# A nanobody interface with the chaperone NapD

Target, NapD from Campylobacter peloridis: MNLSSVLILTTEEKIEKLKEQIQKVPCCTIELVQDEKIIVVIESKNLNDELKAYKQLEQLDGVVSINMVFSYQDLDEEREKILKANLEINSFDEKLNNNDLEYYGNIYRKY

Starting nanobody: EVQLVESGGGVVQPGGSLRLSCVASRIDYRPYLMAWYRQTPGNQRDWLATILGRGSTAYADSVKGRFTVSRDNAKNTVYLQMNSLRPEDTALYYCRDNILDYWGQGTLVTVSS

Computed backbone of the complex, before any changes:
Amino acid sequence: MNLSSVLILTTEEKIEKLKEQIQKVPCCTIELVQDEKIIVVIESKNLNDELKAYKQLEQLDGVVSINMVFSYQDLDEEREKILKANLEINSFDEKLNNNDLEYYGNIYRKY
Amino acid sequence: EVQLVESGGGVVQPGGSLRLSCVASRIDYRPYLMAWYRQTPGNQRDWLATILGRGSTAYADSVKGRFTVSRDNAKNTVYLQMNSLRPEDTALYYCRDNILDYWGQGTLVTVSS
């Protein structure tokens, strides 16, 4: 099982229709809408489904930018460690606009 | 600004049960990866349990079999059912959104004779 989240930036004009379209994308759940920012969680069985969901989100009308905030691969083997430790060190609002999907795994950062 | 609010804490005798609730206060905030922690004075916050939006769960060894985390997505609420409580379970209990790093203010549980 894979778990990731993305930050989508949009515009005031497009946000309401974009929210409706995001809800139709498989594996995707909206966690937060604030101003013109949408946090979407992707929970999928495998990498292929995760990439399909990300690509579908990226192509929606109204997406100004999309950035992956975190990504976890293969949660079933190290569930407690991954679910507990993962997000204490990442800030989604400080990450660059990076549409590179090559990184999948535990995210560890030292402060 | 988003807020998480814990409730359900109180005083209970050893062997008793309590159910804690954590409610997200905004319609446009639906936390996906929620966890429970507890803290005693002078110590770090200890992780207890985690629940994903689709219901998958994980538990710390110290509470397995006694505590159950659950959620009601229609109510935007996560629960911690605590059974067979012991004096060492006395603590301030927090819920946390582990994706956005938002914490509630905590609810106090006291287990004493």
């Amino acid at each position: 099982m894979n778990l990731s989240s993305v930050l989508i930036l949009t515009t005031e004009e497009k946000i309401e229709k974009l929210k409706e379209q995001i809800q139709k994308v498989p594996c995707c759940t909206i966690e937060l809408v604030q101003d013109e920012k949408i946090i979407v969680v992707i929970e999928s069985k495998n990498l292929n489904d995760e990439l399909k969901a990300y690509k579908q989100l990226e192509q929606l009308d109204g997406v100004v930018s999309i950035n992956m905030v975190f990504s976890y691969q293969d949660l079933d083997e190290e569930r407690e460690k991954i679910l507990k430790a993962n997000l204490e060190i990442n800030s989604f609002d400080e990450k660059l606009n990076n549409n590179d999907l090559e990184y999948y795994g535990n995210i560890y950062r030292k402060y | 600004e988003v807020q998480l609010v814990e409730s359900g804490g109180g005083v209970v005798q050893p062997g008793g049960s309590l159910r804690l609730s954590c409610v997200a206060s905004r319609i446009d905030y639906r936390p996906y990866l929620m966890a429970w922690y507890r803290q005693t004075p002078g110590n770090q916050r200890d992780w207890l349990a985690t629940i994903l939006g689709r219901g998958s769960t994980a538990y710390a060894d110290s509470v397995k079999g006694r505590f159950t985390v659950s959620r009601d997505n229609a109510k935007n609420t996560v629960y911690l059912q605590m059974n067979s409580l012991r004096p060492e379970d006395t603590a301030l209990y927090y819920c946390r959104d582990n994706i956005l790093d938002y914490w509630g203010q905590g609810t106090l549980v006291t287990v004493s004779s």

The site spanned the target's strands, including Leu3, Thr29 to Gln34, Val41, Glu43 and Phe70, and helical residues such as Arg79, Leu83 and Phe92. All structures and binding changes described here were computed, and none was confirmed by measurement. Numbering runs sequentially along each chain rather than by an antibody scheme. Each round changed the binder and was compared with the working design, the best up to that point.

## CDR1, CDR2 and the target's strands

Round 1 made L52M in CDR2, where leucine packed against the target's Met1 and Leu83. Predicted binding remained comparable, and the change was not kept. Methionine reached the same partners, suggesting that either hydrophobic side chain served, although binder Thr57 lost its backbone hydrogen bond to the target's Arg79.

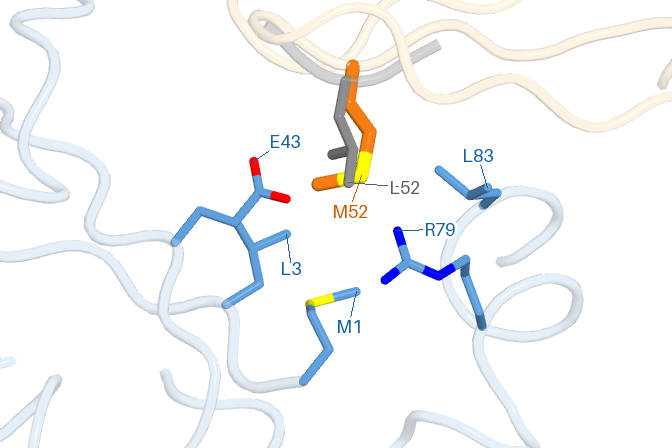
L52M near the target's Met1, Leu3 and Leu83, with the old side chain gray, the new one orange and target residues blue. Throughout, dashed lines are the polar contacts of just the one model drawn; the description keeps to bonds found in a majority of the models.

Round 2 made D28H/N98V. Asp28 in CDR1 formed a backbone hydrogen bond with the target's Val33, while Asn98 in CDR3 grazed its Leu83 and Leu87. The computed consequence was a gain, and both changes entered the working design. His28 kept the bond and added packing on Val33, and Val98 lightly brushed target residues including Phe70 and Ile82. Binder Tyr37 gained a hydrogen bond to the Leu83 backbone, though some other contacts were lost. Either change may have helped by better matching nonpolar surroundings.

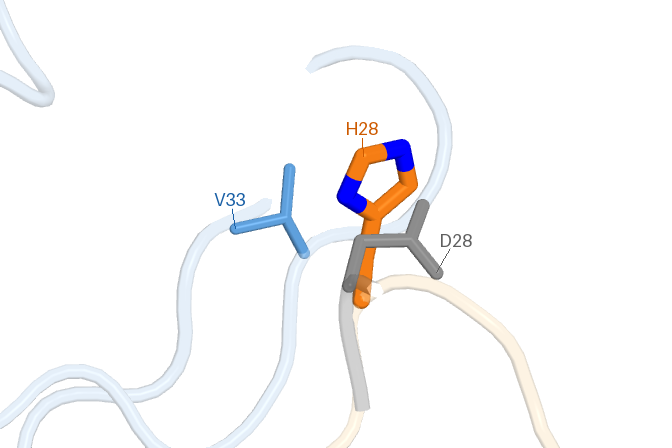
D28H beside the target's Val33.

Round 3 made R30W/Y32N in CDR1. Arg30 paired backbones with the target's Glu31; Tyr32 packed on its Leu3, Thr29, Val41 and Glu43 and hydrogen-bonded to Glu43. The variant was predicted to bind far worse and was discarded. Trp30 kept the pairing and packed on the target's Ile30, while Asn32 touched Val41 and bonded through its backbone to Glu31. The binder shifted, and its Tyr37 and Trp47 lost hold of the target's Leu83, which may explain the cost in this background.

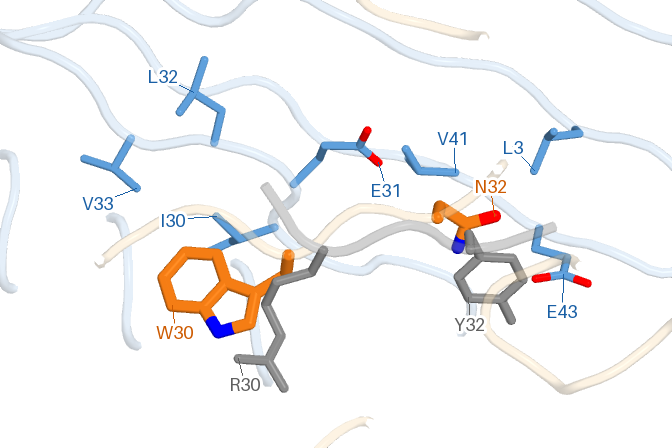
R30W/Y32N among the target's Leu3, Ile30, Glu31, Val41 and Glu43.

Round 4 made R30W/P31L, replacing the same arginine and a proline that only skimmed the target's Glu31. Much weaker predicted binding ruled the pair out. No reliable binding arrangement emerged. Proline restricts the backbone, so its removal may have loosened CDR1, but that change was not tested alone.

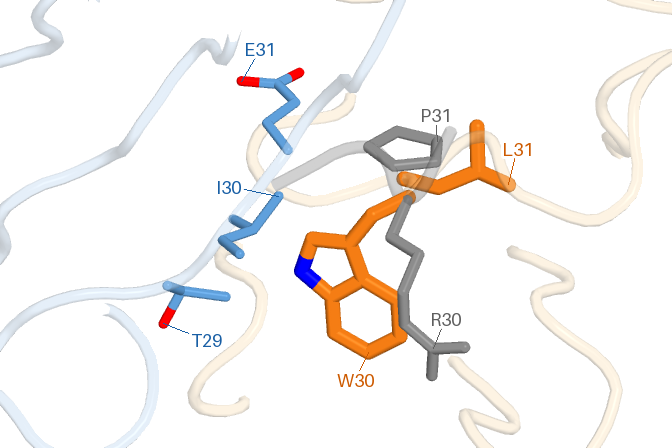
R30W/P31L overlaid on the earlier pose, by the target's Thr29, Ile30 and Glu31.

Round 5 made R54I/R96V. Arg54 in CDR2 lay loosely against the target's Cys27 to Thr29 and Glu43, and Arg96 in CDR3 hydrogen-bonded to the backbone of its Leu83 and Ala85. Relative to the working design, predicted affinity fell sharply, and the pair was dropped. The complex could not be modelled with confidence. Valine has no side-chain hydrogen bond donor, so losing the Arg96 bonds was one plausible cause.

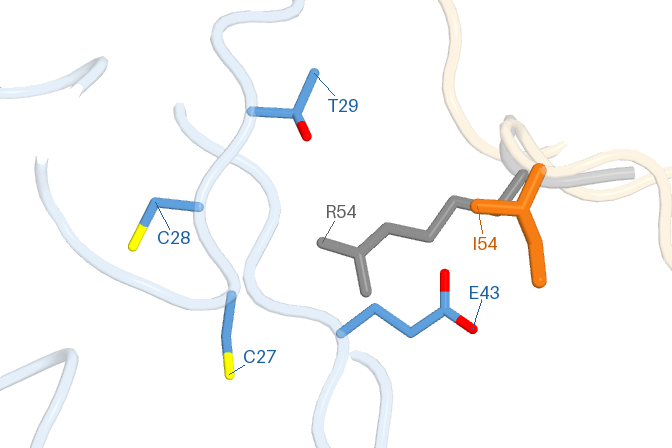
R54I overlaid on the earlier pose, by the target's Cys27, Cys28, Thr29 and Glu43.

Round 6 made Y32L/R54Y, changing the tyrosine that lay across the target's Leu3, Thr29, Val41 and Glu43 and the arginine that skirted Glu43. Modelled binding deteriorated severely, and neither change was kept. With no dependable pose, the cause stayed uncertain, though the pair removed both a hydrogen bond donor and a positive charge near that glutamate.

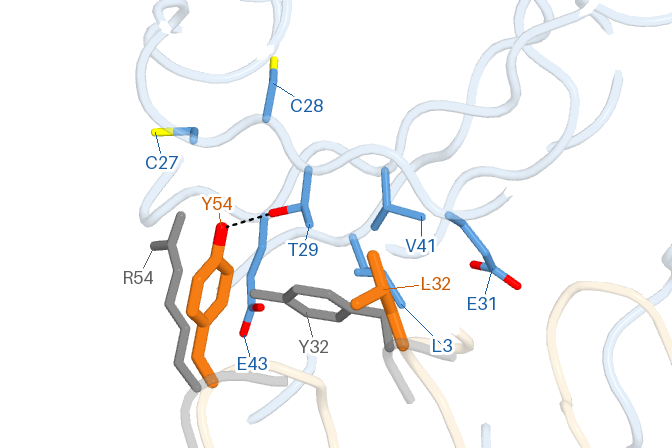
Y32L/R54Y near the target's Leu3, Thr29, Val41 and Glu43.

Round 7 made Y29F/Y32P. Tyr29 packed on the target's Glu31 and Leu32, and Tyr32 still bonded to its Glu43. The predicted result was a large loss, with no convincing pose, and the variant was set aside. Proline lacks a backbone NH and could have distorted CDR1, although the missing Tyr29 hydroxyl could also have mattered.

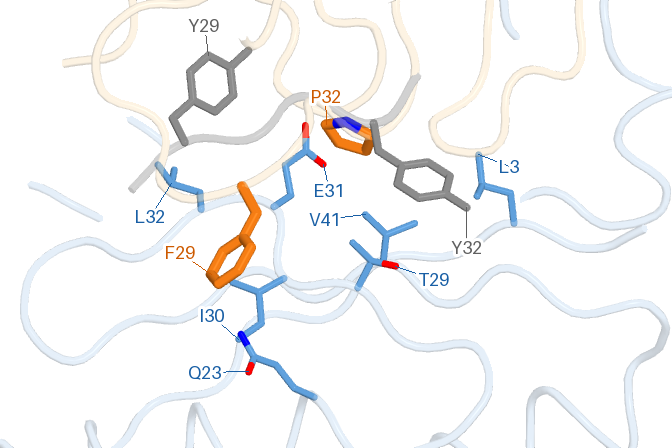
Y29F/Y32P overlaid on the earlier pose, by the target's Leu3, Glu31, Leu32 and Val41.

Round 8 made R54M/R96H, replacing the arginine near the target's Glu43 and the one bonded to its Leu83 and Ala85 backbone. The variant was expected to bind worse and was not kept. Met54 packed on Glu43, but His96 found no stable partner, the binder moved, and its Tyr37 lost the bond to Leu83. Histidine was perhaps too short to stand in for arginine.

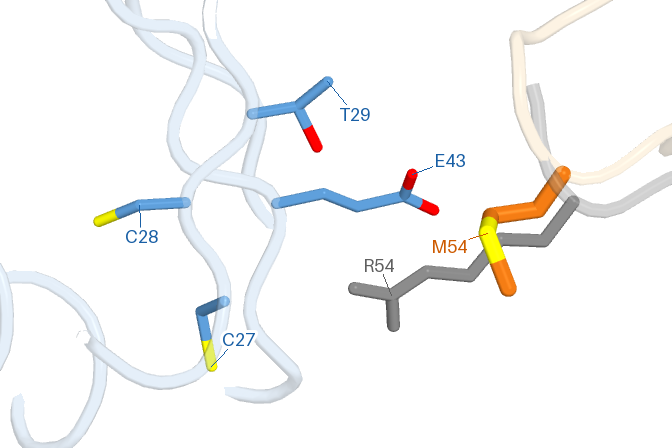
R54M near the target's Cys27, Cys28, Thr29 and Glu43.

## Around the target's Val41 and Arg79

Round 9 made I99H in CDR3, where isoleucine packed on the target's Glu31, Val41 and Phe70. The change was rejected, as computed binding was far worse. His99 hydrogen-bonded to the target's Ser5 and Glu31 and touched Phe70 and Phe92, but left Val41; binder Leu33 and Tyr37 also lost contacts. The new polar bonds apparently could not repay the loss of aliphatic packing.

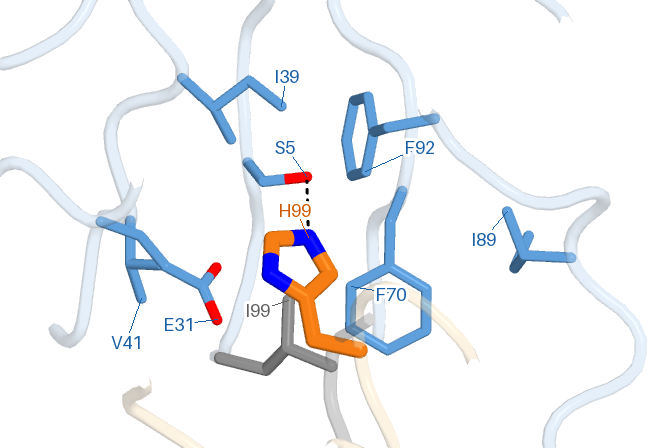
I99H among the target's Ser5, Glu31, Val41, Phe70 and Phe92.

Round 10 made Y32H alone, at the tyrosine spanning the target's Leu3, Thr29, Val41 and Glu43. Predicted affinity was greatly lowered, so tyrosine stayed. Histidine was evidently a poor substitute in this background, but no trustworthy pose was available to show why.

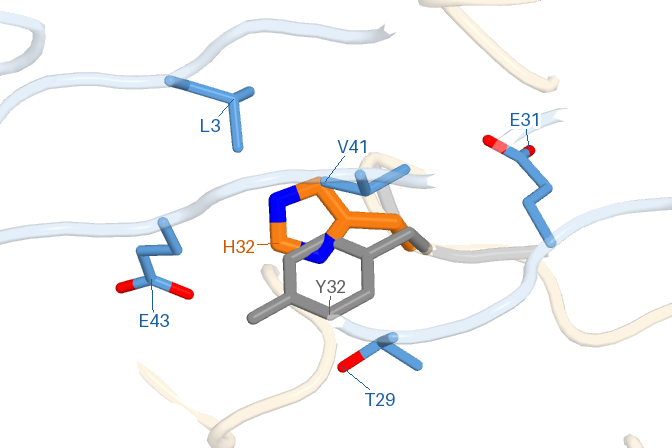
Y32H overlaid on the earlier pose, by the target's Leu3, Thr29, Val41 and Glu43.

Round 11 made A58E in CDR2, where alanine rested against the target's Arg79. Predicted binding improved, and the change joined the working design. Glu58 kept the packing and added a salt bridge to Arg79, the likely source of the gain. Elsewhere, binder Leu33 reached the target's Phe70, and binder Arg96 bonded to the backbone of its Ile82.

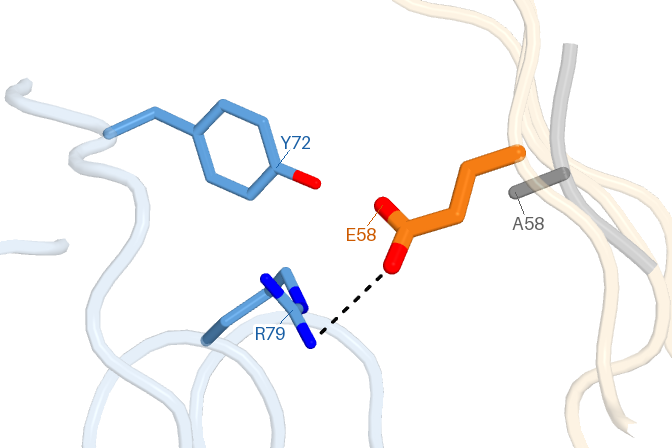
A58E beside the target's Tyr72 and Arg79.

## CDR3 and the target's helices

Round 12 made E58R/L100Y. Glu58 held the salt bridge, and Leu100 in CDR3 packed on the target's Glu31, Leu32 and Phe92. The computed effect was a heavy loss, and the pair was abandoned. No credible complex formed. Arg58 would have faced a like charge in Arg79, and Tyr100 may have been too bulky.

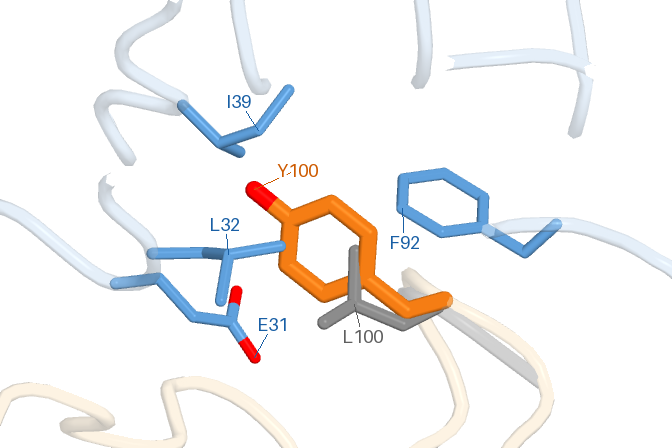
L100Y overlaid on the earlier pose, by the target's Glu31, Leu32, Ile39 and Phe92.

Round 13 made D97K/Y102H. Asp97 sat near the target's similarly charged Glu31, while Tyr102 packed on its Phe92 and hydrogen-bonded to Asp93. The variant was predicted to bind much worse, lacked a reliable pose and was dropped. Any relief of repulsion may have been outweighed by losing Tyr102, or Asp97 may have supported the loop's shape.

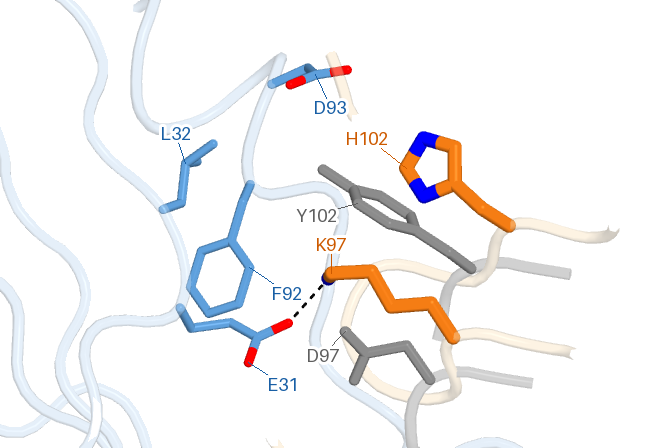
D97K/Y102H near the target's Glu31, Leu32, Phe92 and Asp93.

Round 14 made L100N/D101E. Leu100 lay against the target's Glu31, Leu32 and Phe92, whereas Asp101 hardly reached its Asn86. Neither change survived, since modelled binding was far weaker and the pose uncertain. Like the tyrosine tried earlier, asparagine probably matched this largely nonpolar patch less well than leucine, though neither was tested alone.

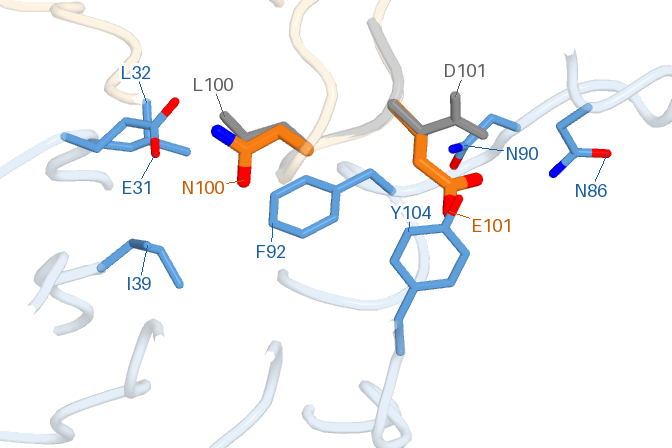
L100N/D101E overlaid on the earlier pose, by the target's Leu32, Asn86 and Phe92.

Round 15 made P31R/R96V. Pro31 grazed the target's Glu31, and Arg96 bonded to the backbone of its Ile82 and Leu83. Expected affinity dropped steeply, and the working design stood. No pose was dependable; lost hydrogen bonds, a looser CDR1 or both could have been responsible.

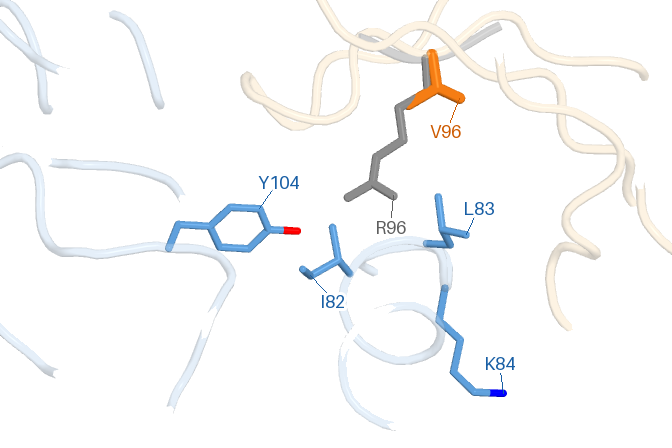
R96V overlaid on the earlier pose, by the target's Ile82, Leu83 and Lys84.

Round 16 made D97K/V98E, changing the aspartate near the target's Glu31 and a valine that now packed on its Phe70. Computed binding deteriorated greatly, and the pair was discarded. The binder found no convincing placement. A charge beside Phe70 may have been costly, although Lys97 was common to this loss and that of round 13.

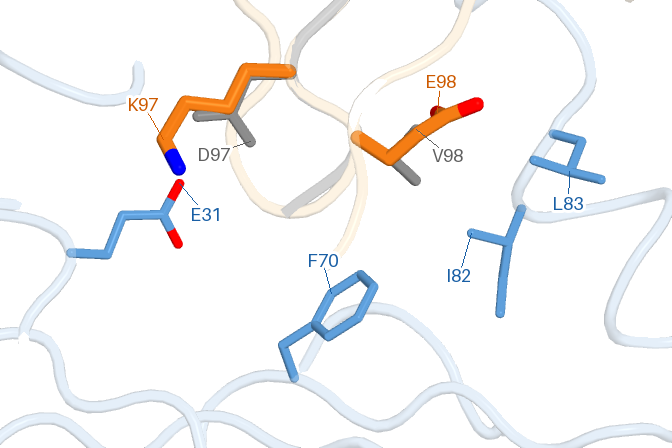
D97K/V98E overlaid on the earlier pose, by the target's Glu31, Phe70, Ile82 and Leu83.

## The strand edge and neighbouring surface

Round 17 made R30W/Y32N again, now with Glu58 present. As before, Arg30 paired with the target's Glu31 backbone, and Tyr32 covered its Leu3, Thr29, Val41 and Glu43. The predicted consequence was a gain, and both changes were carried forward. Trp30 and Asn32 made the same contacts as in round 3, but this time the binder stayed put, its Leu52 packing on the target's Glu43 and its Ile99 on Leu3. Only A58E distinguished the two backgrounds, so the salt bridge may have steadied the binder while neighbours took over surface that Tyr32 had covered.

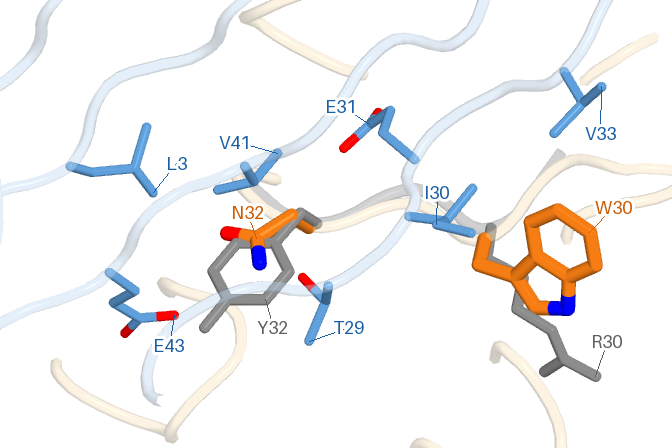
R30W/Y32N among the target's Leu3, Thr29, Ile30, Glu31, Val41 and Glu43.

Round 18 made H28Y/R54Y. His28 paired backbones with and packed on the target's Val33, while Arg54 packed on its Glu43 and made a backbone hydrogen bond with it. The variant was predicted to bind far worse and was not kept. Without a reliable pose, the contacts offered no explanation, though Tyr54 had also featured in the loss of round 6.

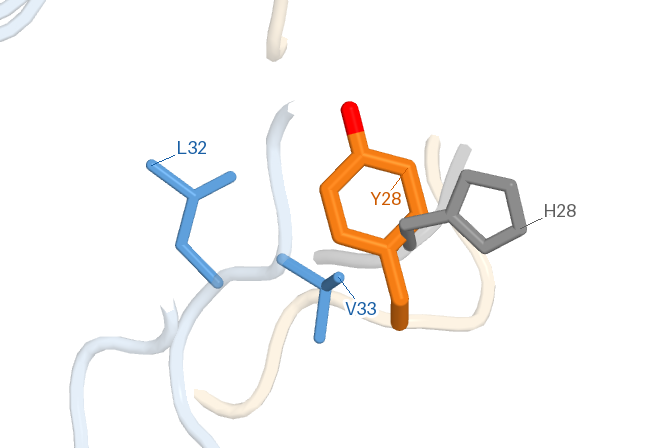
H28Y overlaid on the earlier pose, by the target's Leu32 and Val33.

Round 19 made R96I/I99V. Arg96 bonded to the target's Leu83 backbone, and Ile99 packed on its Leu3, Val41 and Phe70. Weaker modelled binding excluded the pair. Ile96 made no lasting contact, Val99 touched Glu31 and Phe70 but missed Leu3 and Val41, and binder Tyr37 lost its bond to Leu83. Both replacements probably fell short of their former partners.

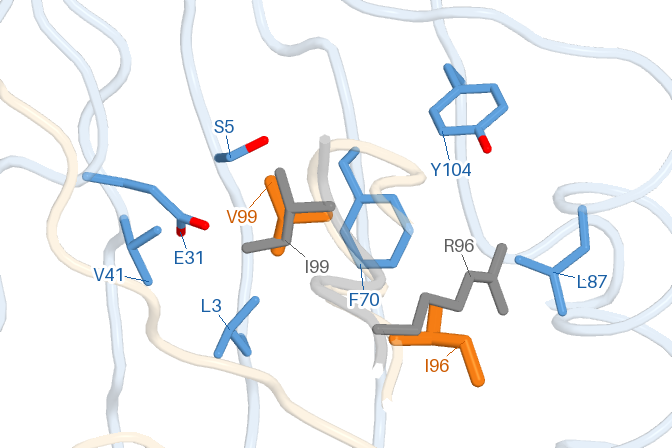
R96I/I99V near the target's Leu3, Glu31, Val41 and Phe70.

## What the target wants from a binder

The best design came from round 17 and carried D28H/R30W/Y32N/A58E/N98V. It had a confidently modelled interface and was predicted to bind far better than the starting nanobody.

Final nanobody: EVQLVESGGGVVQPGGSLRLSCVASRIHYWPNLMAWYRQTPGNQRDWLATILGRGSTEYADSVKGRFTVSRDNAKNTVYLQMNSLRPEDTALYYCRDVILDYWGQGTLVTVSS

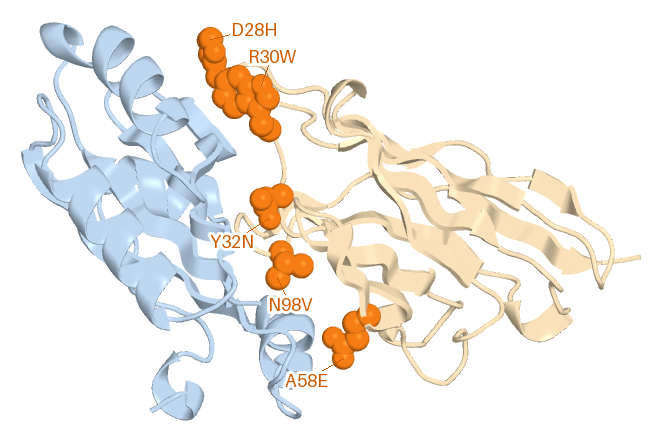
The final complex, with the target pale blue, the binder pale orange and side chains that differ from the start as orange spheres.

The predictions favored a CDR1 that paired its backbone with the target's Glu31 and Val33, with binder His28 and Trp30 packing on the target's Val33 and Ile30. Trp30 and the small, polar Asn32 were favored only as a pair tested with Glu58 present.

At the helix, they favored an acidic side chain at binder position 58, opposite the target's Arg79, and hydrogen bond donors, binder Arg96 and Tyr37, for the Leu83 backbone. In CDR3, they favored aliphatic side chains: Ile99 on the target's Leu3, Val41 and Phe70, and Leu100 on its Leu32 and Phe92. Binder Tyr102 met the target's Asp93, and position 52 accepted leucine or methionine in the starting design.

The predictions argued against histidine at binder position 99 and, with Ala58 present, at 32. Every variant that replaced binder Pro31, Arg54, Arg96, Asp97 or Leu100 also fared worse, but always with a second change, so those warnings are less certain.